# Side-chain swaps in a nanobody against DsrE

The nanobody covers a mixed surface on the sulfur reduction protein DsrE from Bacillota. A short strand and its adjoining loops offer backbone groups and nonpolar side chains, while neighbouring helices and strands supply both acidic and basic residues.

Target sequence: MRRYQVLFHINETAKWTALLSNVSNLLGDLAEEGIAIEVVANGPAVIGYLPGEGEVEALAAMAALAERQVDFVACGNSLRARQIQPTALPDWVRVVPAAITELVKGQAKGYIYIKL

Starting nanobody: QVQLVESGGGLVQAGGSLRLSCAASGRTFSIYNFGWFRQAPGKEREFVAAIEAKFGDTYYADSVKGRFTISRDNAKNTVYLQMNSLKPEDTAVYYCAASRVESDIVGGPSAYSYWGQGTQVTVSS

Co-folded model of the target and the binder:
Amino acid sequence: MRRYQVLFHINETAKWTALLSNVSNLLGDLAEEGIAIEVVANGPAVIGYLPGEGEVEALAAMAALAERQVDFVACGNSLRARQIQPTALPDWVRVVPAAITELVKGQAKGYIYIKL
Amino acid sequence: QVQLVESGGGLVQAGGSLRLSCAASGRTFSIYNFGWFRQAPGKEREFVAAIEAKFGDTYYADSVKGRFTISRDNAKNTVYLQMNSLKPEDTAVYYCAASRVESDIVGGPSAYSYWGQGTQVTVSS
């Protein structure tokens, strides 16, 4: 049972390292209570998912967090605007049509919204 | 990459019920949208039902609404299609399909990246 549900929203590439540190801390702090974490990237931040484009350490941290069931999401509109095919993203990234809709749906389901 | 294996098909009389299962293996089940498609002899593969990954919204072809229910069990890495009030026109090979891209999950077979081998459903009159 997951007691807490959290949406992290990122739209600036520079914020990935800080976001991932906070995700890791929160996952550890609330492990006993149960927490579900989703990270929604739109705008330029979607390039952080690309191998070779984002910071190597950040991408490795994302992969490790995905193995711990953190849900990493990319905005489809942002990918199209940057001519990025969904197949260019790691296989643990989920693609949604629009980040704003995902954020609305998650909040309607009781997810707590956090943007750094 | 995800691998899909359907089961639960068979012969059933009209008005009967069957439950199809789609066992998924490989990387993270929870990030995939799943669909069921069917193909009768001489016809194109047609959409039956879909279920979204995260929030679990479901979609159905008009021909099966109210009779079929798609569901997922993330703990068992399994997708189900409960088929009730079966009709002879439901006779087909049923395929499970998966995609981690939500935008086209009701748009037809091209929206899905991974496919099972299919399971035969035959409804006798």
């Amino acid at each position: 049972m997951r007691r807490y549900q959290v949406l992290f929203h990122i739209n600036e590439t520079a914020k990935w390292t800080a976001l991932l540190s906070n995700v890791s801390n929160l996952l550890g702090d609330l492990a006993e209570e149960g927490i579900a974490i989703e990270v929604v990237a739109n705008g330029p931040a979607v390039i952080g998912y690309l191998p070779g484009e984002g910071e190597v350490e950040a991408l490795a941290a994302m992969a490790a967090l995905a193995e711990r069931q953190v849900d990493f999401v990319a905005c489809g509109n942002s990918l199209r605007a940057r001519q990025i095919q969904p197949t260019a993203l790691p296989d643990w990234v989920r693609v949604v049509p629009a980040a704003i809709t995902e954020l609305v749906k998650g909040q309607a389901k009781g997810y707590i919204y956090i943007k750094l | 990459q995800v691998q899909l294996v359907e089961s639960g098909g068979g012969l059933v009389q009209a008005g009967g019920s069957l439950r199809l299962s789609c066992a998924a293996s490989g990387r993270t089940f929870s990030i995939y949208n799943f669909g069921w498609f069917r193909q009768a002899p001489g016809k194109e593969r047609e959409f039956v039902a879909a279920i979204e990954a995260k929030f679990g919204d479901t979609y159905y072809a008009d021909s099966v609404k109210g009779r079929f229910t798609i569901s997922r069990d993330n703990a068992k890495n399994t997708v189900y299609l409960q088929m009730n009030s079966l009709k002879p026109e439901d006779t087909a090979v049923y395929y499970c399909a998966a995609s981690r891209v939500e935008s086209d999950i009701v748009g037809g077979p091209s929206a899905y990246s991974y496919w099972g081998q299919g399971t035969q459903v035959t409804v006798s009159s």

All structures are computed, and each change in binding reflects how a predictive model rates the variant's interface, with nothing measured. Numbering is sequential along each chain and follows no antibody scheme.

At the start, the binder's CDR1 places R27 between target E67 and D91, and I31 against W92 and R94. In CDR2, K54 pairs with target E38 and D71, and F55 rests on the target's E102–K109 helix. In CDR3, R100 hydrogen-bonds to the target backbone between P86 and V95. Every swap is in the binder, and each variant is built on and compared with the current lead, the best design so far.

## I31R

Computed binding goes down with I31R. The arginine still touches target W92 and hydrogen-bonds to the backbone of A66, V70 and W92, but gives up the isoleucine's packing on R94. Binder E102 also loses its salt bridge to target K105. A positive charge may be unwelcome so near the target's R94.

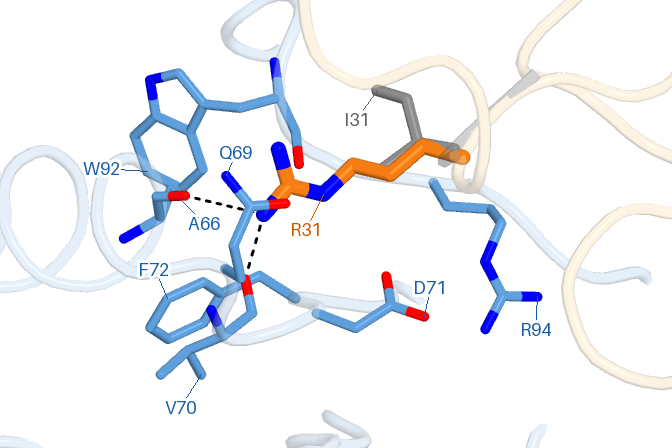
I31R beside target A66, V70, W92 and R94, with the old side chain gray, the new one orange and target residues blue. Only one of the repeated predictions is pictured each time, with dashes for its possible hydrogen bonds; some don't hold up in repeat predictions, and the text doesn't count them.

## K54V

K54V is predicted to impair binding. The lysine's salt bridges to target E38 and D71 and its hydrogen bond to Y111 disappear, leaving a valine that only rests against R94. Binder R100 also lets go of the P86 and L89 backbone. A nonpolar side chain seems a poor match for this charged patch.

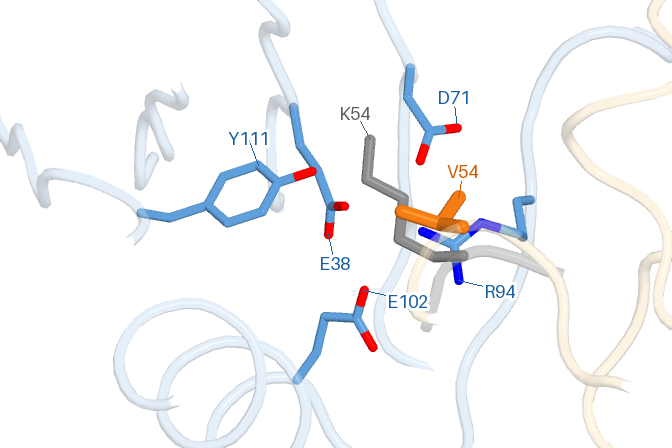
K54V with target E38, D71, R94 and Y111.

## K54S + D57E

The K54S + D57E variant ranks better and becomes the current lead. Serine also forgoes the lysine's salt bridges, but its hydroxyl can do what valine cannot, and it hydrogen-bonds to target R94 and E102. At position 57, aspartate only grazed target K105, whereas the longer glutamate forms a salt bridge with K109. Binder A53 and R100 now pack against R94 as well. Either swap, or both, could account for the gain.

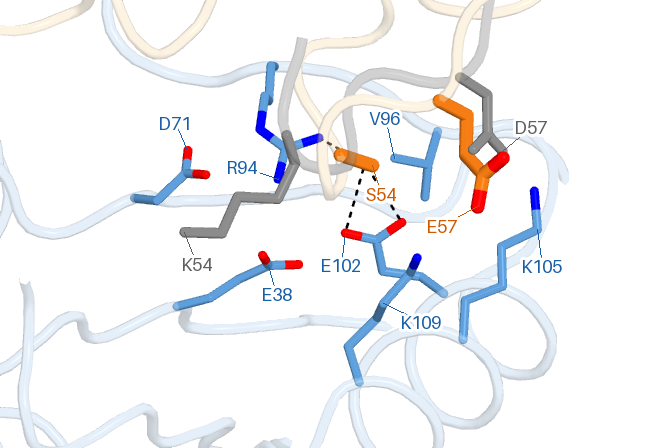
K54S + D57E with target R94, E102, K105 and K109.

## I31K + S54V + V101S + E102F

Computed binding falls sharply with I31K + S54V + V101S + E102F, and the model cannot place the binder reliably. In the current lead, I31 packs on target W92 and R94, S54 makes hydrogen bonds, and binder V101 and E102 lie along the strand around V95. All three CDRs change together, so no single swap can be blamed.

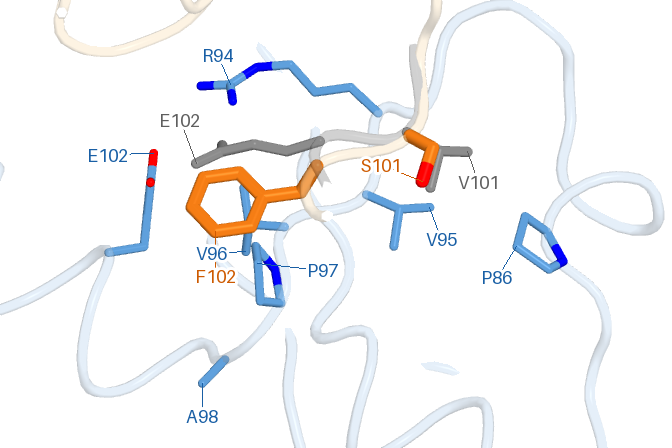
V101S and E102F laid onto the earlier design's pose, near target P86, V95 and P97.

## S30M + F55M

S30M + F55M is predicted to be highly damaging, and no dependable binding mode emerges. S30 has only a glancing contact with target Q69 to lose, whereas F55 spans E102, K105, G106, K109 and Y111. Exchanging that flat ring for a flexible chain is the likelier cause, although the swaps are not separated.

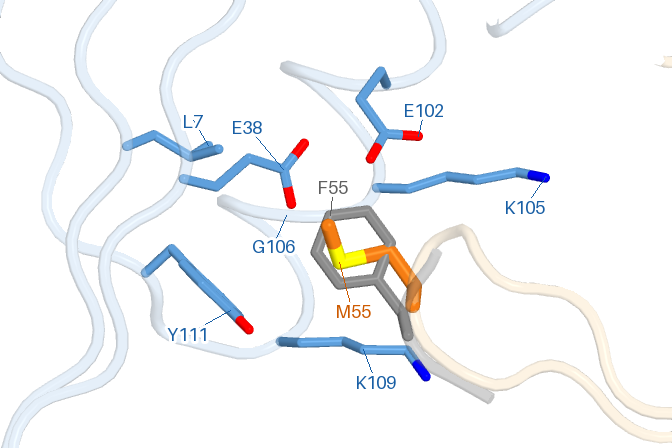
F55M with target E102, K105, G106, K109 and Y111.

## S30W + G56E + S99N + D104R

Computed binding goes up with S30W + G56E + S99N + D104R, and all four swaps are carried forward. Tryptophan packs against target Q69, which serine hardly reached. R104 lies on target P97, where the aspartate had no lasting contact, though it also comes near the like-charged R80. Positions 56 and 99 stay out of steady contact, and the salt bridge from binder E57 moves from K109 to K105. The added packing is a plausible but unisolated source of the gain.

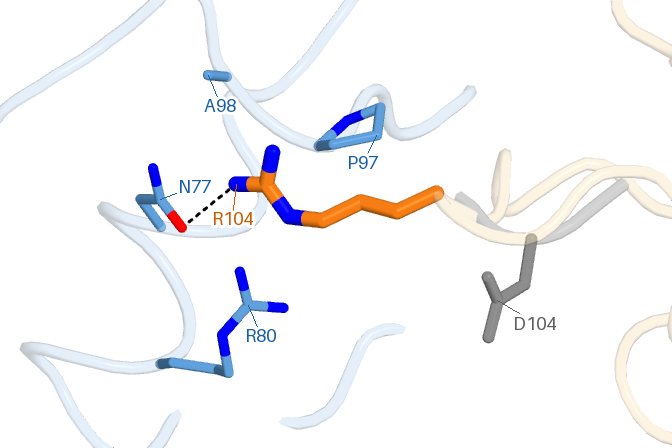
D104R near target R80 and P97, with the old binder laid onto the new pose.

## W30N + I31Q

W30N + I31Q ranks far worse. Asparagine abandons the packing on target Q69, and glutamine trades packing on W92 and R94 for hydrogen bonds to the D91 and V93 backbone. Binder R100 loses its bonds to L89 and P90. The new polar contacts apparently cannot replace the nonpolar surface removed from CDR1.

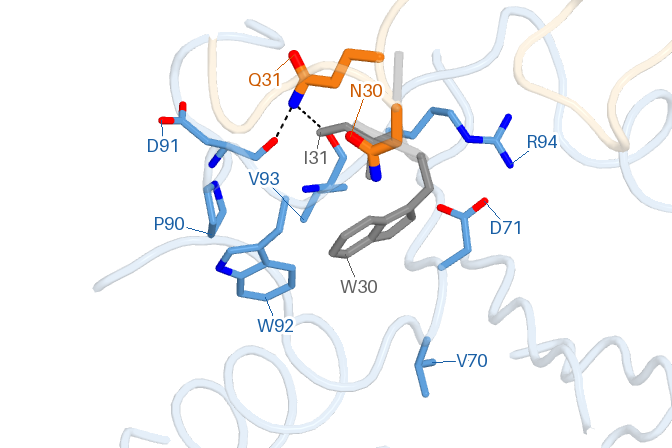
W30N + I31Q with target D71, D91, W92, V93 and R94.

## R27D + F55L + E57K + S103L

R27D + F55L + E57K + S103L is predicted to impair binding severely, leaving the binder's position uncertain. The charge reversals would set D27 against target E67 and D91, and K57 against target K105, turning attraction into likely repulsion. The ring at 55 goes too, while S103 had only brushed P97. Several of these changes could be responsible.

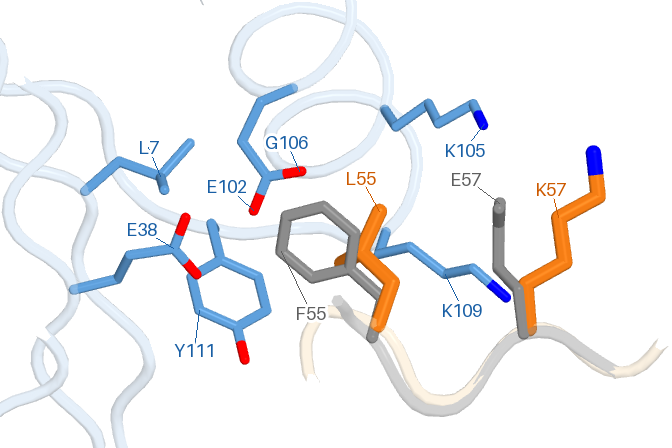
F55L and E57K laid onto the earlier design's pose, near target K105, K109 and Y111.

## S54R + Y59W + E102I + R104E

With S54R + Y59W + E102I + R104E, computed binding drops steeply and no trustworthy complex is obtained. A long cation replaces the serine bonded to target R94, which may bring crowding and repulsion. Binder E102 and R104, both previously on target P97, change as well, as does the marginal Y59. Their separate effects remain unknown.

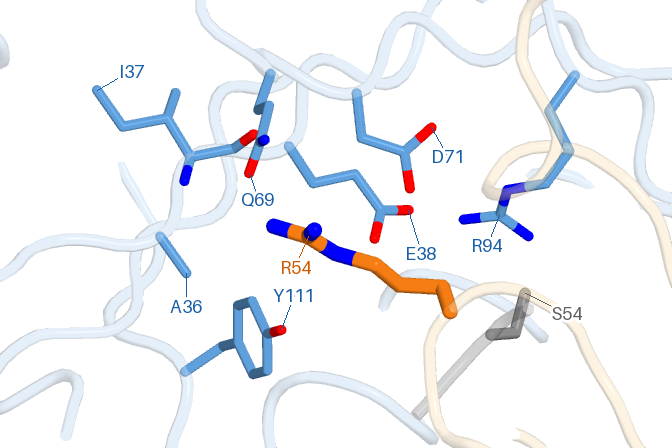
S54R with target E38, D71, R94 and Y111.

## A111E

The single swap A111E ranks far worse, although neither residue at this CDR3 position touches the target steadily. Elsewhere, binder R27 parts from target E67, W30 leaves Q69, and R100 loses its backbone pairing with V95, while binder E102 gains a salt bridge to R80. Local contacts do not explain the result, but the new charge may alter how the loop sits.

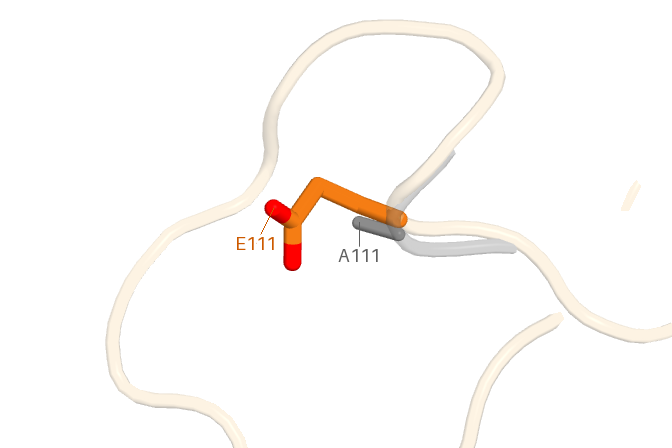
A111E with the old binder laid onto the new pose and no target residue close enough to be drawn.

## S54Y + Y59F

S54Y + Y59F is predicted to be very damaging, with no reliable placement of the binder. Y59F removes a hydroxyl from a residue that scarcely meets target K105. S54Y puts a large ring where serine fits between target R94 and E102, making crowding there the more plausible cause.

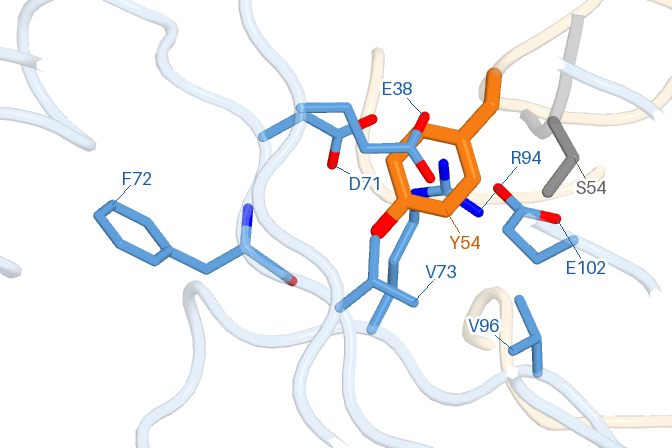
S54Y laid onto the earlier design's pose, near target E38, D71, R94 and E102.

## F55W

Computed binding goes down markedly with F55W. Tryptophan keeps most of the phenylalanine's partners and adds a hydrogen bond to target E102, losing only the contact with L7. So small a change in contacts hardly explains the drop, though the larger ring may fit less well against the helix.

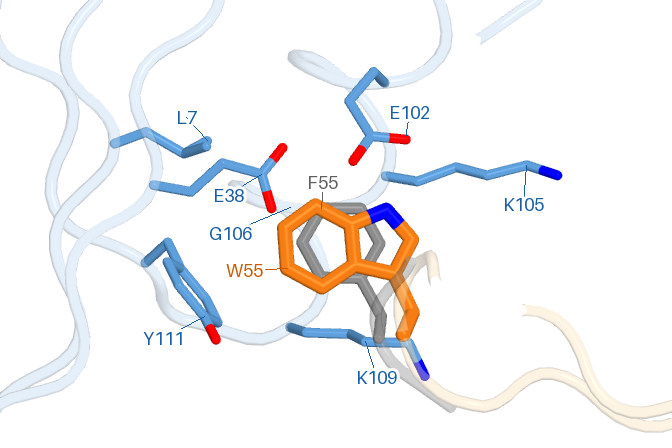
F55W with target L7, E38, E102, K105 and Y111.

## R27H + R100K

The R27H + R100K variant ranks worse. Histidine makes no lasting contact where arginine had salt bridges to target E67 and D91. Lysine preserves the backbone pairing with V95, but bonds to the backbone of D91 in place of L89, P90 and V93. Arginine's broad guanidinium group probably suits this cluster of carbonyls better, although either swap may cause the loss.

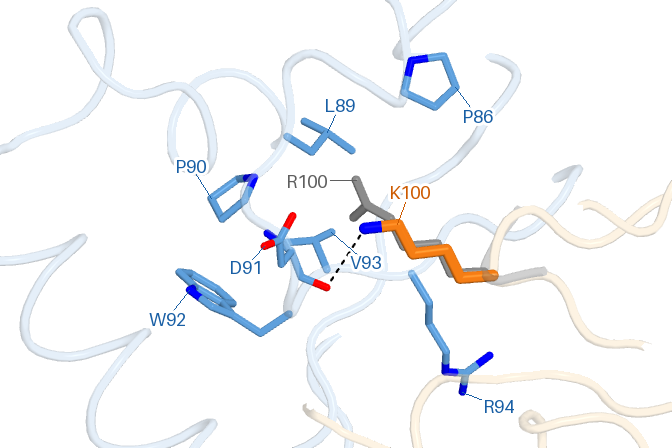
R100K with target L89, P90, D91 and V93.

## W30F + I31F + E57V + S103P

W30F + I31F + E57V + S103P is predicted to impair binding greatly. F30 still packs on target Q69 and adds D71, but F31 shifts from R94 toward A66 while keeping W92. Valine at 57 cannot maintain the salt bridge to K105, and proline, like serine, only skims P97. Binder R27 also loses target E67. Binder E52 and E102 pick up K105, apparently without making up the difference.

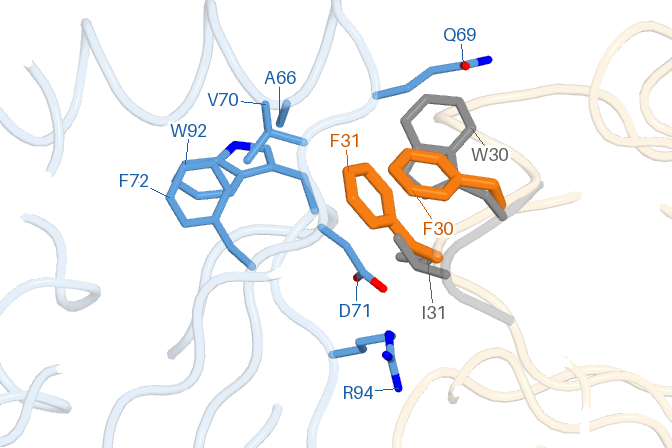
W30F and I31F with target A66, Q69, D71, W92 and R94.

## F55Y

F55Y is predicted to be tolerated, ranking about level with the current lead, which keeps phenylalanine. Tyrosine retains the packing along the target helix and adds hydrogen bonds to target E38 and E102. It loses L7 just as tryptophan does, so ring shape seems to matter more than that contact. The new bonds may merely repay the cost of burying a hydroxyl.

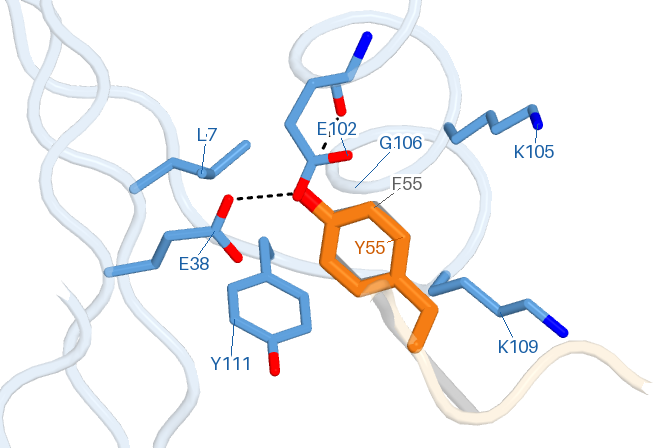
F55Y with target E38, E102, K105, K109 and Y111.

## I31K

On its own, I31K ranks far worse. Lysine only grazes target W92 and R94, where isoleucine packed, and binder R100 loses its bonds to the L89 and V93 backbone. Together with I31R, this suggests that a compact nonpolar side chain suits the site better than a long cation.

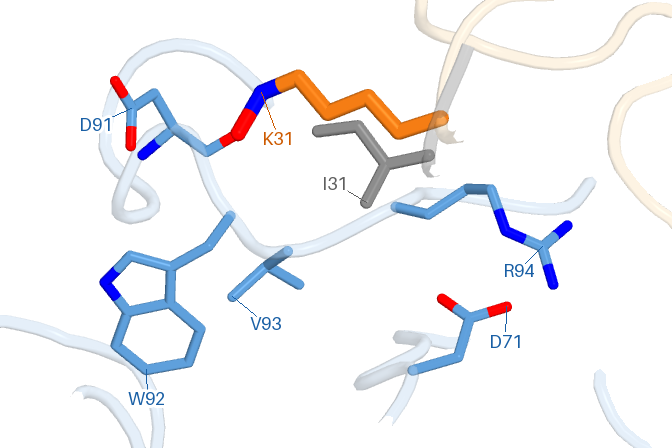
I31K with target W92, V93 and R94.

## E52Y

E52Y is predicted to be advantageous, and the variant becomes the current lead. The glutamate paired with target K105 in the starting design but has no steady contact by this stage, and tyrosine makes none either. Contacts therefore do not explain the gain, which might arise within the binder's own loops.

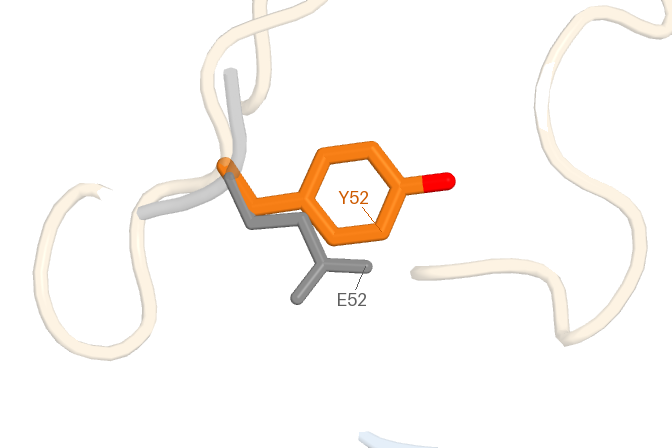
E52Y, with no target residue close enough to be drawn.

## A53M + S54N

Computed binding goes down substantially with A53M + S54N. Methionine keeps the alanine's contact with target R94 and extends to D71. Asparagine retains the hydrogen bond to target E102 but not to R94, and binder R100 loses its bond to the P86 backbone. The extra bulk may be too much for this turn.

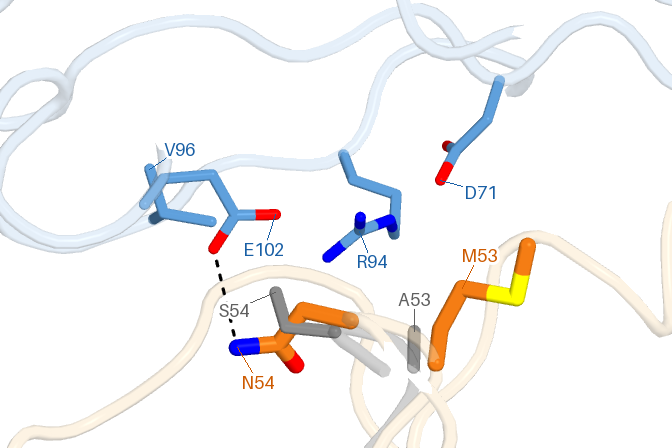
A53M + S54N with target D71, R94 and E102.

## The final design

The best design overall is the E52Y variant, which carries S30W + E52Y + K54S + G56E + D57E + S99N + D104R. It ranks far better than the starting nanobody, and its interface is predicted with confidence.

Final nanobody: QVQLVESGGGLVQAGGSLRLSCAASGRTFWIYNFGWFRQAPGKEREFVAAIYASFEETYYADSVKGRFTISRDNAKNTVYLQMNSLKPEDTAVYYCAANRVESRIVGGPSAYSYWGQGTQVTVSS

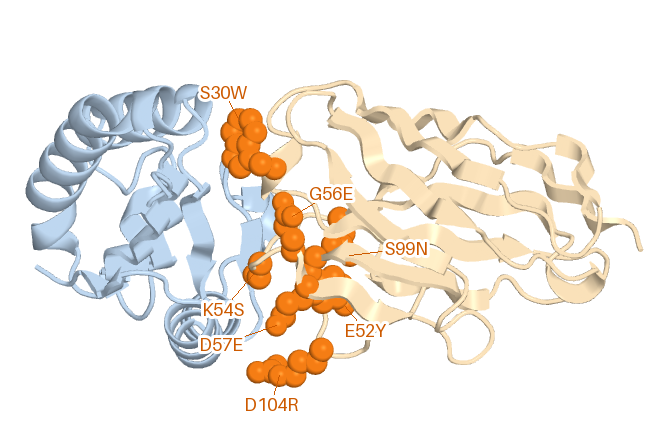
The whole final complex, with the target pale blue, the binder pale orange and side chains that differ from the start as orange spheres.

## What the target wants from a binder

The predictions favor a CDR3 that pairs with the target backbone at V95, with an arginine at 100 reaching the backbone of P86, L89, P90 and V93 and a valine at 101 packed on P86 and V95. In CDR1, they favor isoleucine at 31 against target W92 and R94. Arginine at 27 facing target E67, and tryptophan at 30 over Q69, are also favored, though only from combined swaps.

In CDR2, position 55 is best filled by phenylalanine or tyrosine against the target's E102–K109 helix. The preferred combination nearby is a small polar serine at 54, bonded to target R94 and E102, with glutamate at 57 facing K105. Tyrosine at 52 helps computed binding without a steady contact.

The predictions argue against cations at 31, valine at 54, tryptophan at 55 and glutamate at 111. Less directly, they discourage added bulk at 53 and 54 and charge reversals at 27 and 57. Extra hydrogen bonds do not reliably improve computed binding on this surface, and close-fitting side chains appear to count for more.